The target is an Impact N-terminal domain-containing protein from Mycoplasmoides, and the sequence used here may represent just one of its domains.

Target sequence: MVELYFKNSRFIGIAHQISSKQELKLLTEQLRKQYKKATHICYGYLFKDNGIETAGFSDDNEPKNTAGKPIYDLLRIKRLYGYVVFVIRFFGGIKLGTGGLIKAYRKTASATIDLIFASTF

The site is a largely helical surface bordered by strand and loop residues, and the binder is a nanobody (VHH).

Starting nanobody sequence: EVQLVESGGGVVQPGGSLRLSCAASGFTYDIPFVYWYRQAAGIERELIASIDGDGNTVYVDSVKGRFTISRDNSENTMYLQMNSLRAEDTGLYYCATDDLRGRGFLLVWGQGTLVTVSS

Structure prediction before any mutation:
């Protein structure tokens, strides 16, 4: 688990291996029950389902392309297949703006992906 | 050393019930999540149910209402009660949990217990 702070907002990075969208749905639902006070549960994913590339993201009511998109872009750049990366935000009372949100989600996701590579290699 | 050991698998007729157990040992921390996976022949392992440290449960639609995941923290044992079993439930059943000892987002896996639903 990765934990970073930006202007009093708490960002938690979590990753999980996945091979289906049904698995993604179950994991997202479990995280919503576990992190009831989270303001946003954002994610990016990139995996193969029976040889077919399945990819996407969710900004979870953050401004469009400020949260899930940065996470997903990192999965593409790093060519990390078979994972979903979640970044869970607890709003800290201070707005970050569009640029600040992109940076926070990108940095949290990058640290999360670095832990995957450290564990795998 | 951390271990998960599944038991309780067997052969059962359609409509029958089984209770799977997952015994945890060697963990020096509270287990945050327990996952149950199953794997039918020729198919990738699928996540079917999970339970967190507070007892919140989530199920996939294909088992919802038939399977119940639970945990007994006093015995470090997790359970999957399977009712109204169908032929499509046949497969190897694995429990898994997060490895919090250090290096990232790895799972600890059991060896699996075989469930066969046949007439």
């Amino acid at each position: 688990m990765v934990e970073l702070y930006f202007k009093n907002s708490r960002f938690i990075g979590i990753a999980h291996q996945i091979s289906s969208k049904q698995e993604l749905k179950l994991l997202t639902e479990q995280l919503r029950k576990q992190y009831k006070k989270a303001t946003h549960i954002c994610y990016g994913y990139l995996f193969k389902d029976n040889g077919i590339e399945t990819a996407g993201f969710s900004d979870d009511n953050e401004p469009k392309n400020t949260a899930g998109k940065p996470i997903y872009d990192l999965l593409r750049i790093k060519r990390l297949y078979g994972y979903v990366v979640f970044v869970i935000r607890f709003f800290g009372g201070i707005k970050l703006g569009t640029g600040g949100l992109i940076k926070a989600y990108r940095k949290t996701a990058s640290a999360t992906i670095d832990l995957i590579f450290a564990s795998t290699f | 050393e951390v271990q998960l050991v599944e038991s309780g698998g067997g052969v059962v007729q359609p409509g029958g019930s089984l209770r799977l157990s997952c015994a945890a040992s060697g963990f020096t921390y509270d287990i945050p999540f327990v996952y149950w996976y199953r794997q039918a022949a020729g198919i990738e392992r699928e996540l079917i149910a999970s339970i967190d440290g507070d007892g919140n449960t989530v199920y996939v639609d294909s088992v919802k209402g038939r399977f119940t995941i639970s945990r007994d923290n006093s015995e470090n044992t997790m359970y999957l009660q399977m009712n109204s079993l169908r032929a499509e439930d046949t497969g190897l059943y694995y429990c898994a949990t997060d490895d919090l000892r250090g290096r990232g987002f790895l799972l600890v896996w059991g060896q699996g217990t075989l469930v066969t639903v046949s007439s």

Numbering runs sequentially along each chain and follows no antibody convention. All structures and binding outcomes described here are computed predictions, not measurements.

In the starting design, the binder's CDR2 lies along the target helix bearing Gln30, Lys33 and Gln34. Binder Phe33 in CDR1 and Leu47 in the framework rest against the same helix. In CDR3, Phe105 occupies a mostly nonpolar patch formed by target Met1, Ile14, Ala15, Thr112, Leu115 and Ile116. Each variant adds one substitution to the reference, meaning the best design so far, and is compared with it. The starting design is the first reference.

What happens when Asp52Arg reverses a charge in the binder's CDR2?

Result: Predicted affinity falls sharply, and the reference is unchanged. Asp52 hydrogen-bonds to target Gln30 and lies against Gln34, whereas the arginine variant cannot be placed reliably on the target. The long side chain is probably too bulky for a position so near the helix.

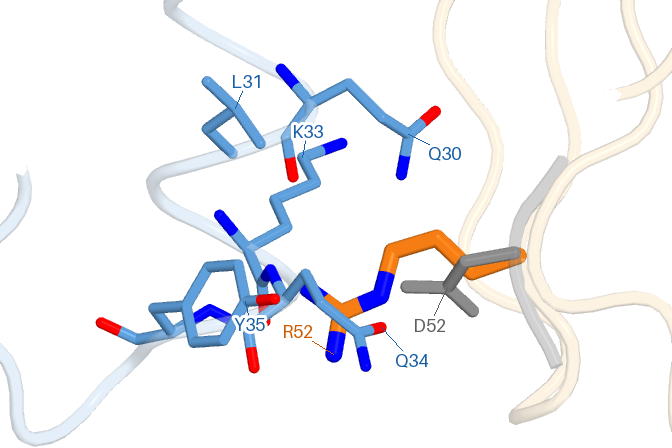
Asp52Arg is overlaid on the earlier pose, with the old side chain in gray, the new one in orange, and target Gln30, Leu31, Lys33, Gln34 and Tyr35 in blue. Each close-up shows one of several predicted models, with close polar atoms joined by dashes; the text goes by what most predictions agree on, which may be fewer bonds.

How does the complex respond to Gly53Arg, one position further along CDR2?

Result: This substitution is predicted to stabilize the complex, and the variant becomes the reference. Neither glycine nor arginine makes a lasting contact with the target here, and binder Arg103 and Leu106 lose their packing against target Ser119. The contacts do not explain the gain.

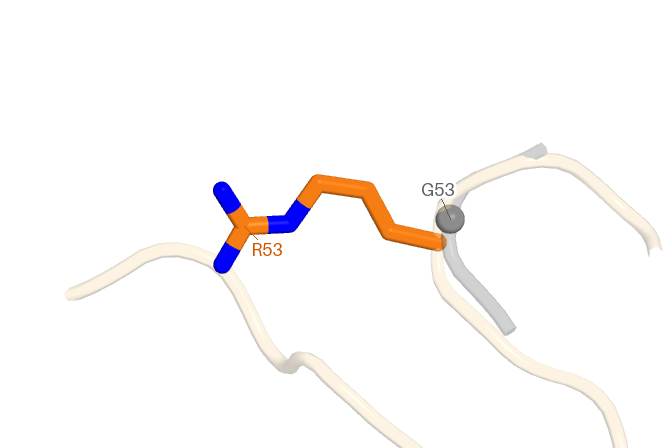
Gly53Arg is shown with no target residue near enough to draw.

What does Asp52Ser do by putting a small, neutral side chain in CDR2?

Result: Predicted affinity rises, so Ser52 is carried forward with Arg53. In the preceding reference, Asp52 only grazes target Gln30 and Gln34, while serine both hydrogen-bonds to Gln34 and packs against it. A compact, uncharged group seems to fit this spot better. The gain comes despite the loss of binder Tyr37's hydrogen bond to target Glu23 and of CDR3 packing against target Leu115 and His16.

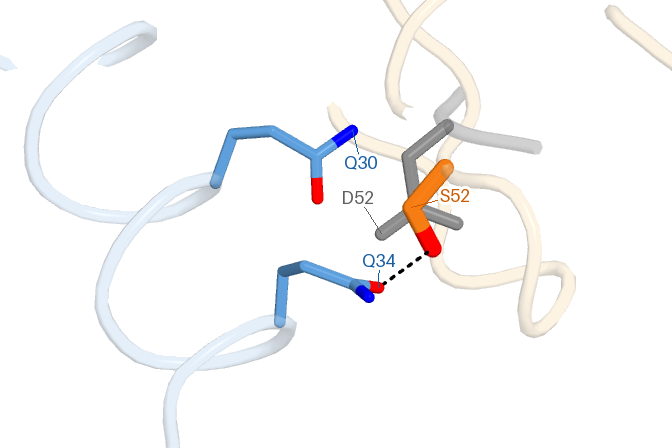
Asp52Ser appears beside target Gln30 and Gln34.

What is the effect of shortening another polar CDR2 residue with Asn56Ser?

Result: The change is computed to be strongly unfavorable, and Asn56 stays. The asparagine hydrogen-bonds through its backbone to target Gln30, bonds to the backbone of Lys33 and also packs against that lysine. With serine, no dependable binding arrangement emerges, perhaps because the shorter side chain cannot reach the target's backbone.

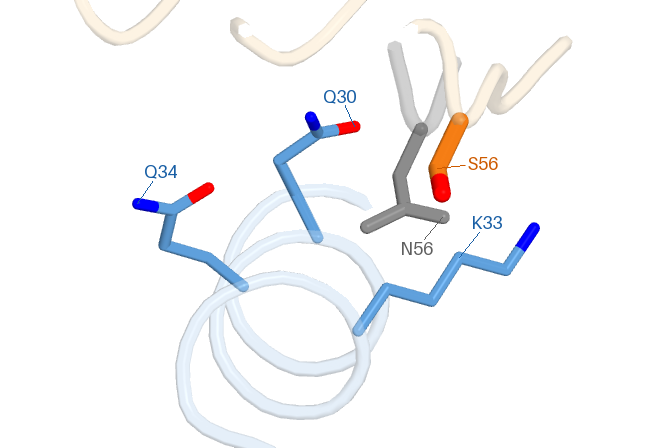
Asn56Ser is drawn with target Gln30, Lys33 and Gln34.

In the binder's CDR1, how does Tyr35Ser fare, keeping a hydroxyl but removing the ring?

Result: It is predicted to destabilize the complex severely and is dropped. Binder Tyr35 both hydrogen-bonds to target His16 and rests against it, while the serine variant has no well-defined position on the target. The ring likely provides a packing surface and holds the hydroxyl within reach of the histidine.

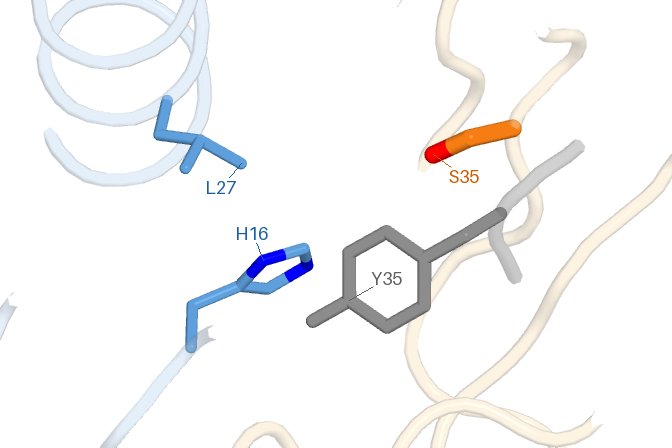
The binder's Tyr35Ser is shown near target His16 and Leu27.

What if that binder residue becomes long and positively charged, as in Tyr35Arg?

Result: Predicted affinity falls steeply, and the reference keeps its tyrosine. Arginine retains a hydrogen bond to target His16 and adds a bond to the Gln17 backbone, a salt bridge with Glu23 and packing against Leu27. However, it does not pack against His16 as tyrosine does, and the nanobody shifts. Binder Phe33 leaves target Gln34 for His16, binder Tyr37 engages target Glu23, and binder Leu47 loses target Leu27. The new contacts apparently cannot make up for the missing ring and the altered fit.

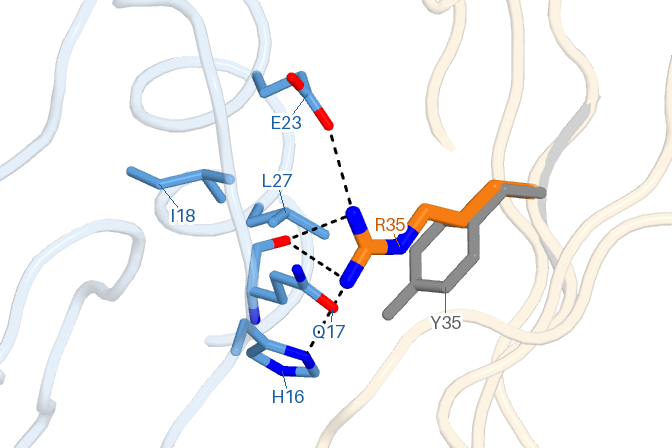
Tyr35Arg is shown with the old binder overlaid on the new pose, among target His16, Gln17, Ile18, Glu23 and Leu27.

How does Ser50Tyr, which brings an aromatic ring into CDR2, affect the complex?

Result: The substitution is computed to be highly unfavorable and is not kept. Ser50 engages target Gln30 through both backbone and side-chain hydrogen bonding, but the tyrosine variant finds no convincing way to dock. There is probably too little room for a large residue against this part of the helix.

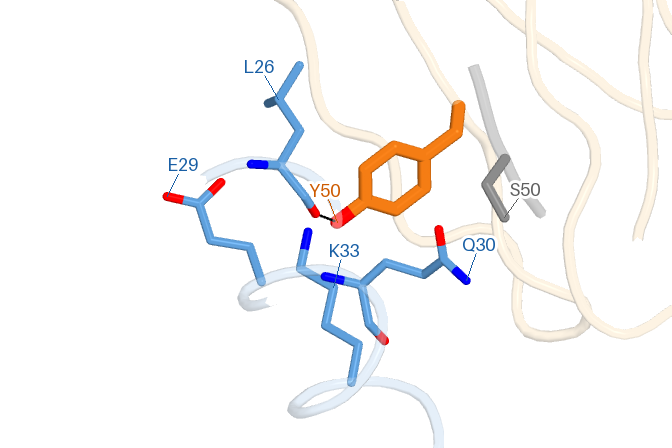
Ser50Tyr is pictured with target Leu26, Glu29, Gln30 and Lys33.

What follows when Asp54Ser removes a carboxylate from CDR2?

Result: There is a large fall in predicted affinity, so Asp54 remains. The aspartate hydrogen-bonds to target Gln34, which serine merely brushes. Binder Tyr37 regains its bond to target Glu23 without rescuing the variant. A carboxylate is a good acceptor for a glutamine amide, and serine may be too short to take over that role.

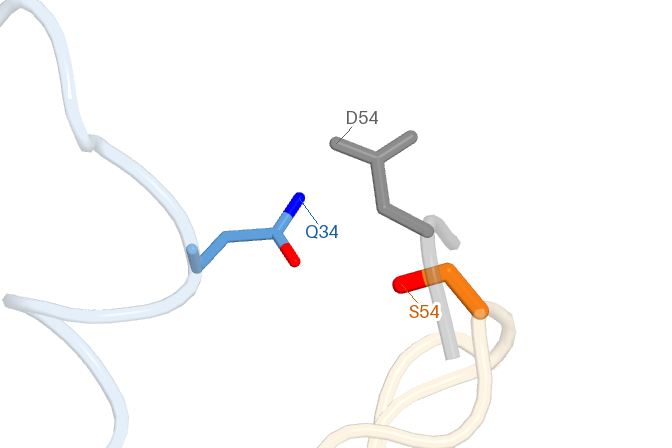
Asp54Ser is shown next to target Gln34.

Returning to binder position 52, what does Ser52Asn change?

Result: Predicted affinity is essentially unchanged, and Ser52 stays in the reference. Asparagine preserves the hydrogen bond to target Gln34 but not the packing against it. Elsewhere, binder Glu44 gains a hydrogen bond to target Ser19, and binder Arg103 settles against target Leu115. Either of these compact, neutral, polar residues appears to suit the position.

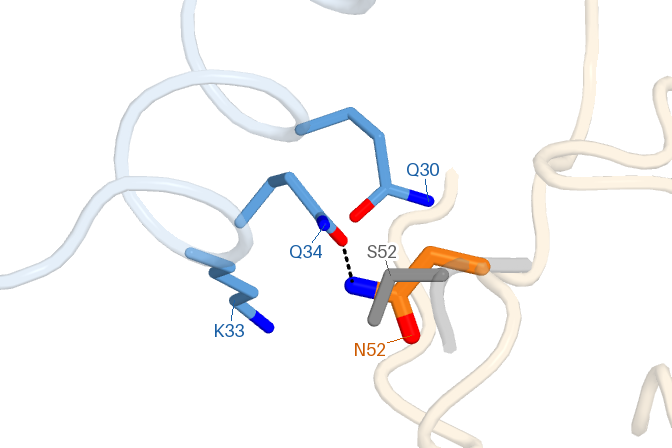
Ser52Asn appears with target Gln30, Lys33 and Gln34.

And how does Ser52His, with its polar ring, compare with the reference?

Result: Histidine is predicted to destabilize the complex greatly and is set aside. Serine's hydrogen bond and packing with target Gln34 give way to an uncertain placement of the whole nanobody. Together with the arginine variant, this suggests a size limit at position 52, even for side chains capable of hydrogen bonding.

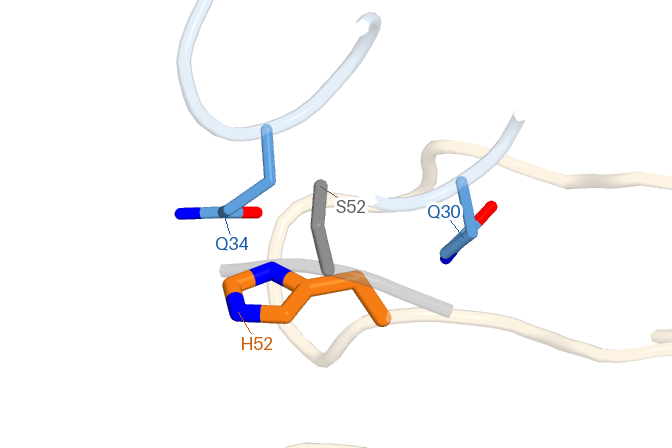
Ser52His is drawn alongside target Gln30 and Gln34.

What comes of trimming a nonpolar CDR2 side chain with Val58Ala?

Result: Predicted affinity falls by a wide margin, and valine is retained. Val58 lies across target Leu26, Glu29, Gln30 and Lys33, whereas alanine reaches only Leu26 and Gln30. Glutamate and lysine have nonpolar stems beneath their charged tips, and covering those stems is plausibly what the branched valine contributes.

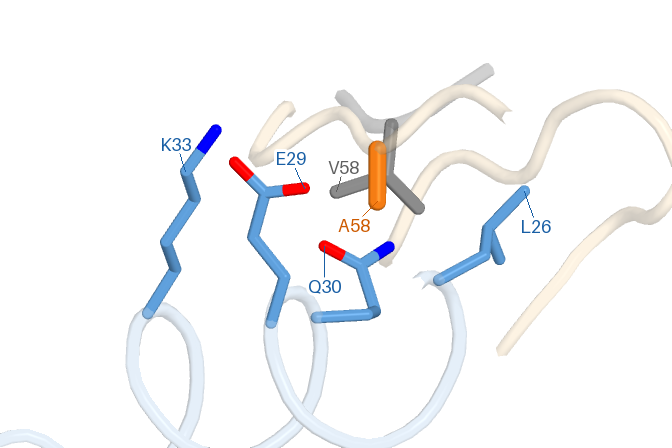
Val58Ala is shown against target Leu26, Glu29, Gln30 and Lys33.

In CDR3, what is the outcome of Gly104Trp, which exchanges the smallest residue for the largest?

Result: The exchange is computed to be unfavorable, so glycine stays. Gly104 has only glancing contact with target Leu115 and Ser119, while tryptophan packs against Met1. The variant also gains binder Tyr37's bond to target Glu23 and binder Arg103's packing against target Ser119. These added contacts do not account for the decline, though the loop may need glycine's backbone freedom.

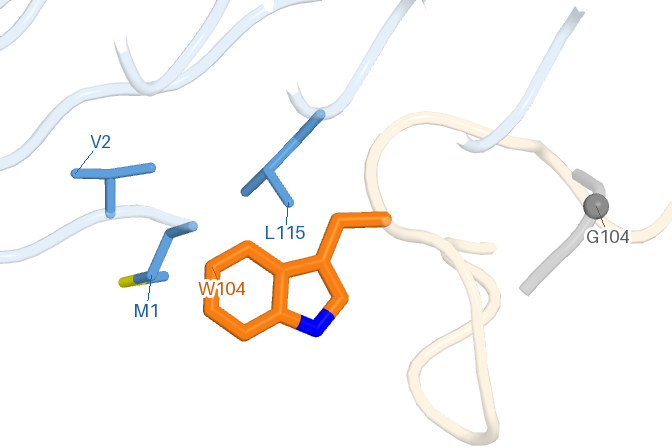
Gly104Trp is shown with the old binder overlaid on the new pose, near target Met1, Val2 and Leu115.

How does the binder respond to a neutral amide in CDR1, introduced by Tyr35Gln?

Result: The complex is predicted to be much less stable, and the reference stands. Tyrosine's hydrogen bond and packing with target His16 have no clear counterpart, because the glutamine variant yields no trustworthy bound structure. Serine, arginine and glutamine can all form hydrogen bonds, so their shared outcome points to a need for the aromatic ring.

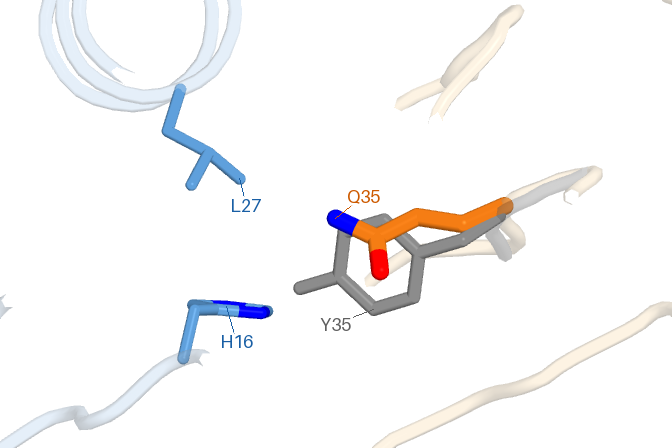
The binder's Tyr35Gln is overlaid on the earlier pose beside target His16 and Leu27.

What does Arg103Leu do by making a charged CDR3 position nonpolar?

Result: Predicted affinity holds about level, and the substitution is not adopted. Arg103 only skims target Leu115 in the reference. Leucine packs against it, and binder Tyr37 gains its bond to target Glu23. Since closer nonpolar contact brings no clear benefit, this side chain may contribute little to the interface.

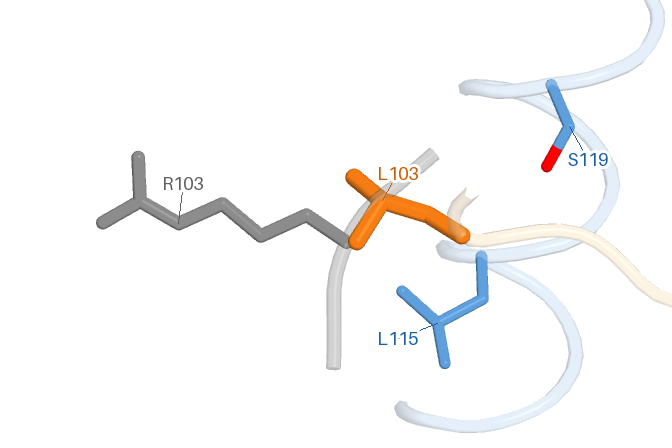
Arg103Leu is pictured with target Leu115 and Ser119.

Back in CDR2, what happens when Ser50Leu replaces a hydroxyl with a branched hydrocarbon?

Result: Leucine is computed to be very unfavorable, leaving Ser50 in place. The reference has serine hydrogen-bonded to target Gln30, while the variant lacks a reliable binding mode. Like tyrosine, leucine probably crowds the helix, and its side chain offers the glutamine no polar partner.

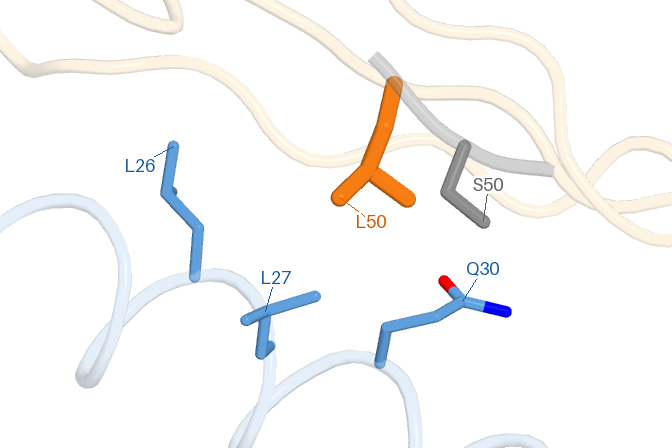
Ser50Leu appears among target Leu26, Leu27 and Gln30.

How does Asp54Ile, an acidic-to-nonpolar substitution in CDR2, turn out?

Result: Predicted affinity falls heavily, and the variant is discarded. Isoleucine's side chain cannot reproduce aspartate's hydrogen bond to target Gln34, and the nanobody's position becomes uncertain. Considered with the serine variant, this suggests that position 54 needs an acceptor able to reach Gln34.

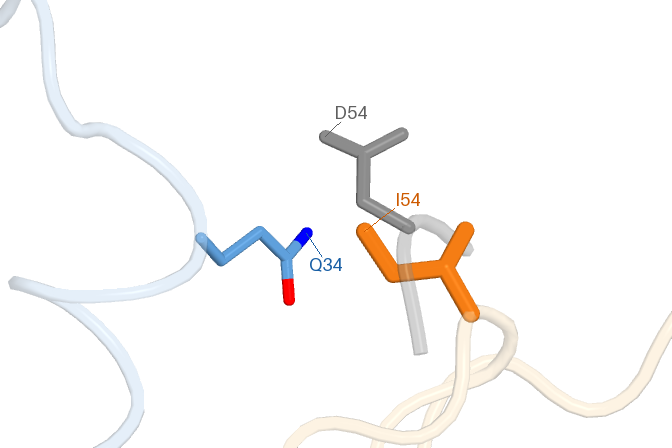
Asp54Ile is drawn beside target Gln34.

What is the effect of Pro32Glu, which places a flexible acidic residue in CDR1?

Result: Glutamate is predicted to stabilize the complex, and this variant becomes the reference. Pro32 has no persistent contact with the target, whereas Glu32 hydrogen-bonds to target Gln34. Binder Asn56 also gains a bond to that glutamine, binder Tyr35 packs against target Leu27, and binder Tyr37 bonds to target Glu23. The benefit may come from surrounding Gln34 more fully with polar partners, although removing proline could also let the loop adjust.

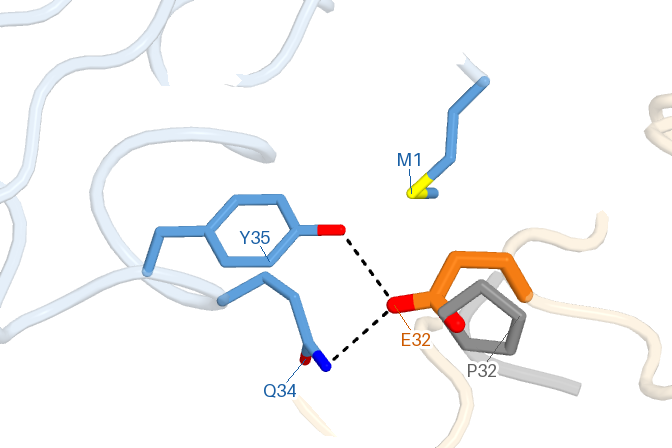
Pro32Glu is shown with the target's Met1, Gln34 and Tyr35.

The best design overall combines Pro32Glu, Asp52Ser and Gly53Arg. Its predicted affinity is far higher than that of the starting design, and its interface is modelled with confidence.

Final nanobody sequence: EVQLVESGGGVVQPGGSLRLSCAASGFTYDIEFVYWYRQAAGIERELIASISRDGNTVYVDSVKGRFTISRDNSENTMYLQMNSLRAEDTGLYYCATDDLRGRGFLLVWGQGTLVTVSS

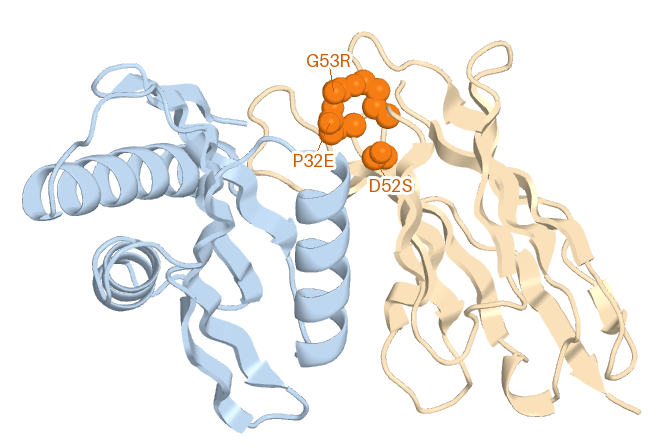
The whole final complex is shown with the target in pale blue, the binder in pale orange and the side chains that differ from the start as orange spheres.

Against this target, the predictions favor a close polar fit to the helix carrying Gln30, Lys33 and Gln34. Binder Glu32, Ser52, Asp54 and Asn56 gather around target Gln34, while binder Ser50 and Asn56 hydrogen-bond to target Gln30. The preferred binder side chains are a small hydroxyl at 50, a compact neutral residue such as serine or asparagine at 52, carboxylates at 32 and 54, and asparagine at 56. Arginine is favored over glycine at 53, for reasons the contacts leave open.

The predictions also favor keeping binder Tyr35 as an aromatic partner for target His16 and Leu27, and binder Val58 as a branched cover for the helix. Binder Phe33, Leu47 and Phe105 provide packing in both the starting and final models, but no variant tests their importance. In CDR3, position 103 accepts arginine or leucine, while 104 does better with glycine than with tryptophan.

The binder changes to avoid, by these predictions, are added bulk at 50 or 52, shorter side chains at 56 or 58, and loss of the ring at 35 or the carboxylate at 54. Extra contacts alone do not ensure higher predicted affinity, particularly when they come with a shift in how the nanobody sits on the target.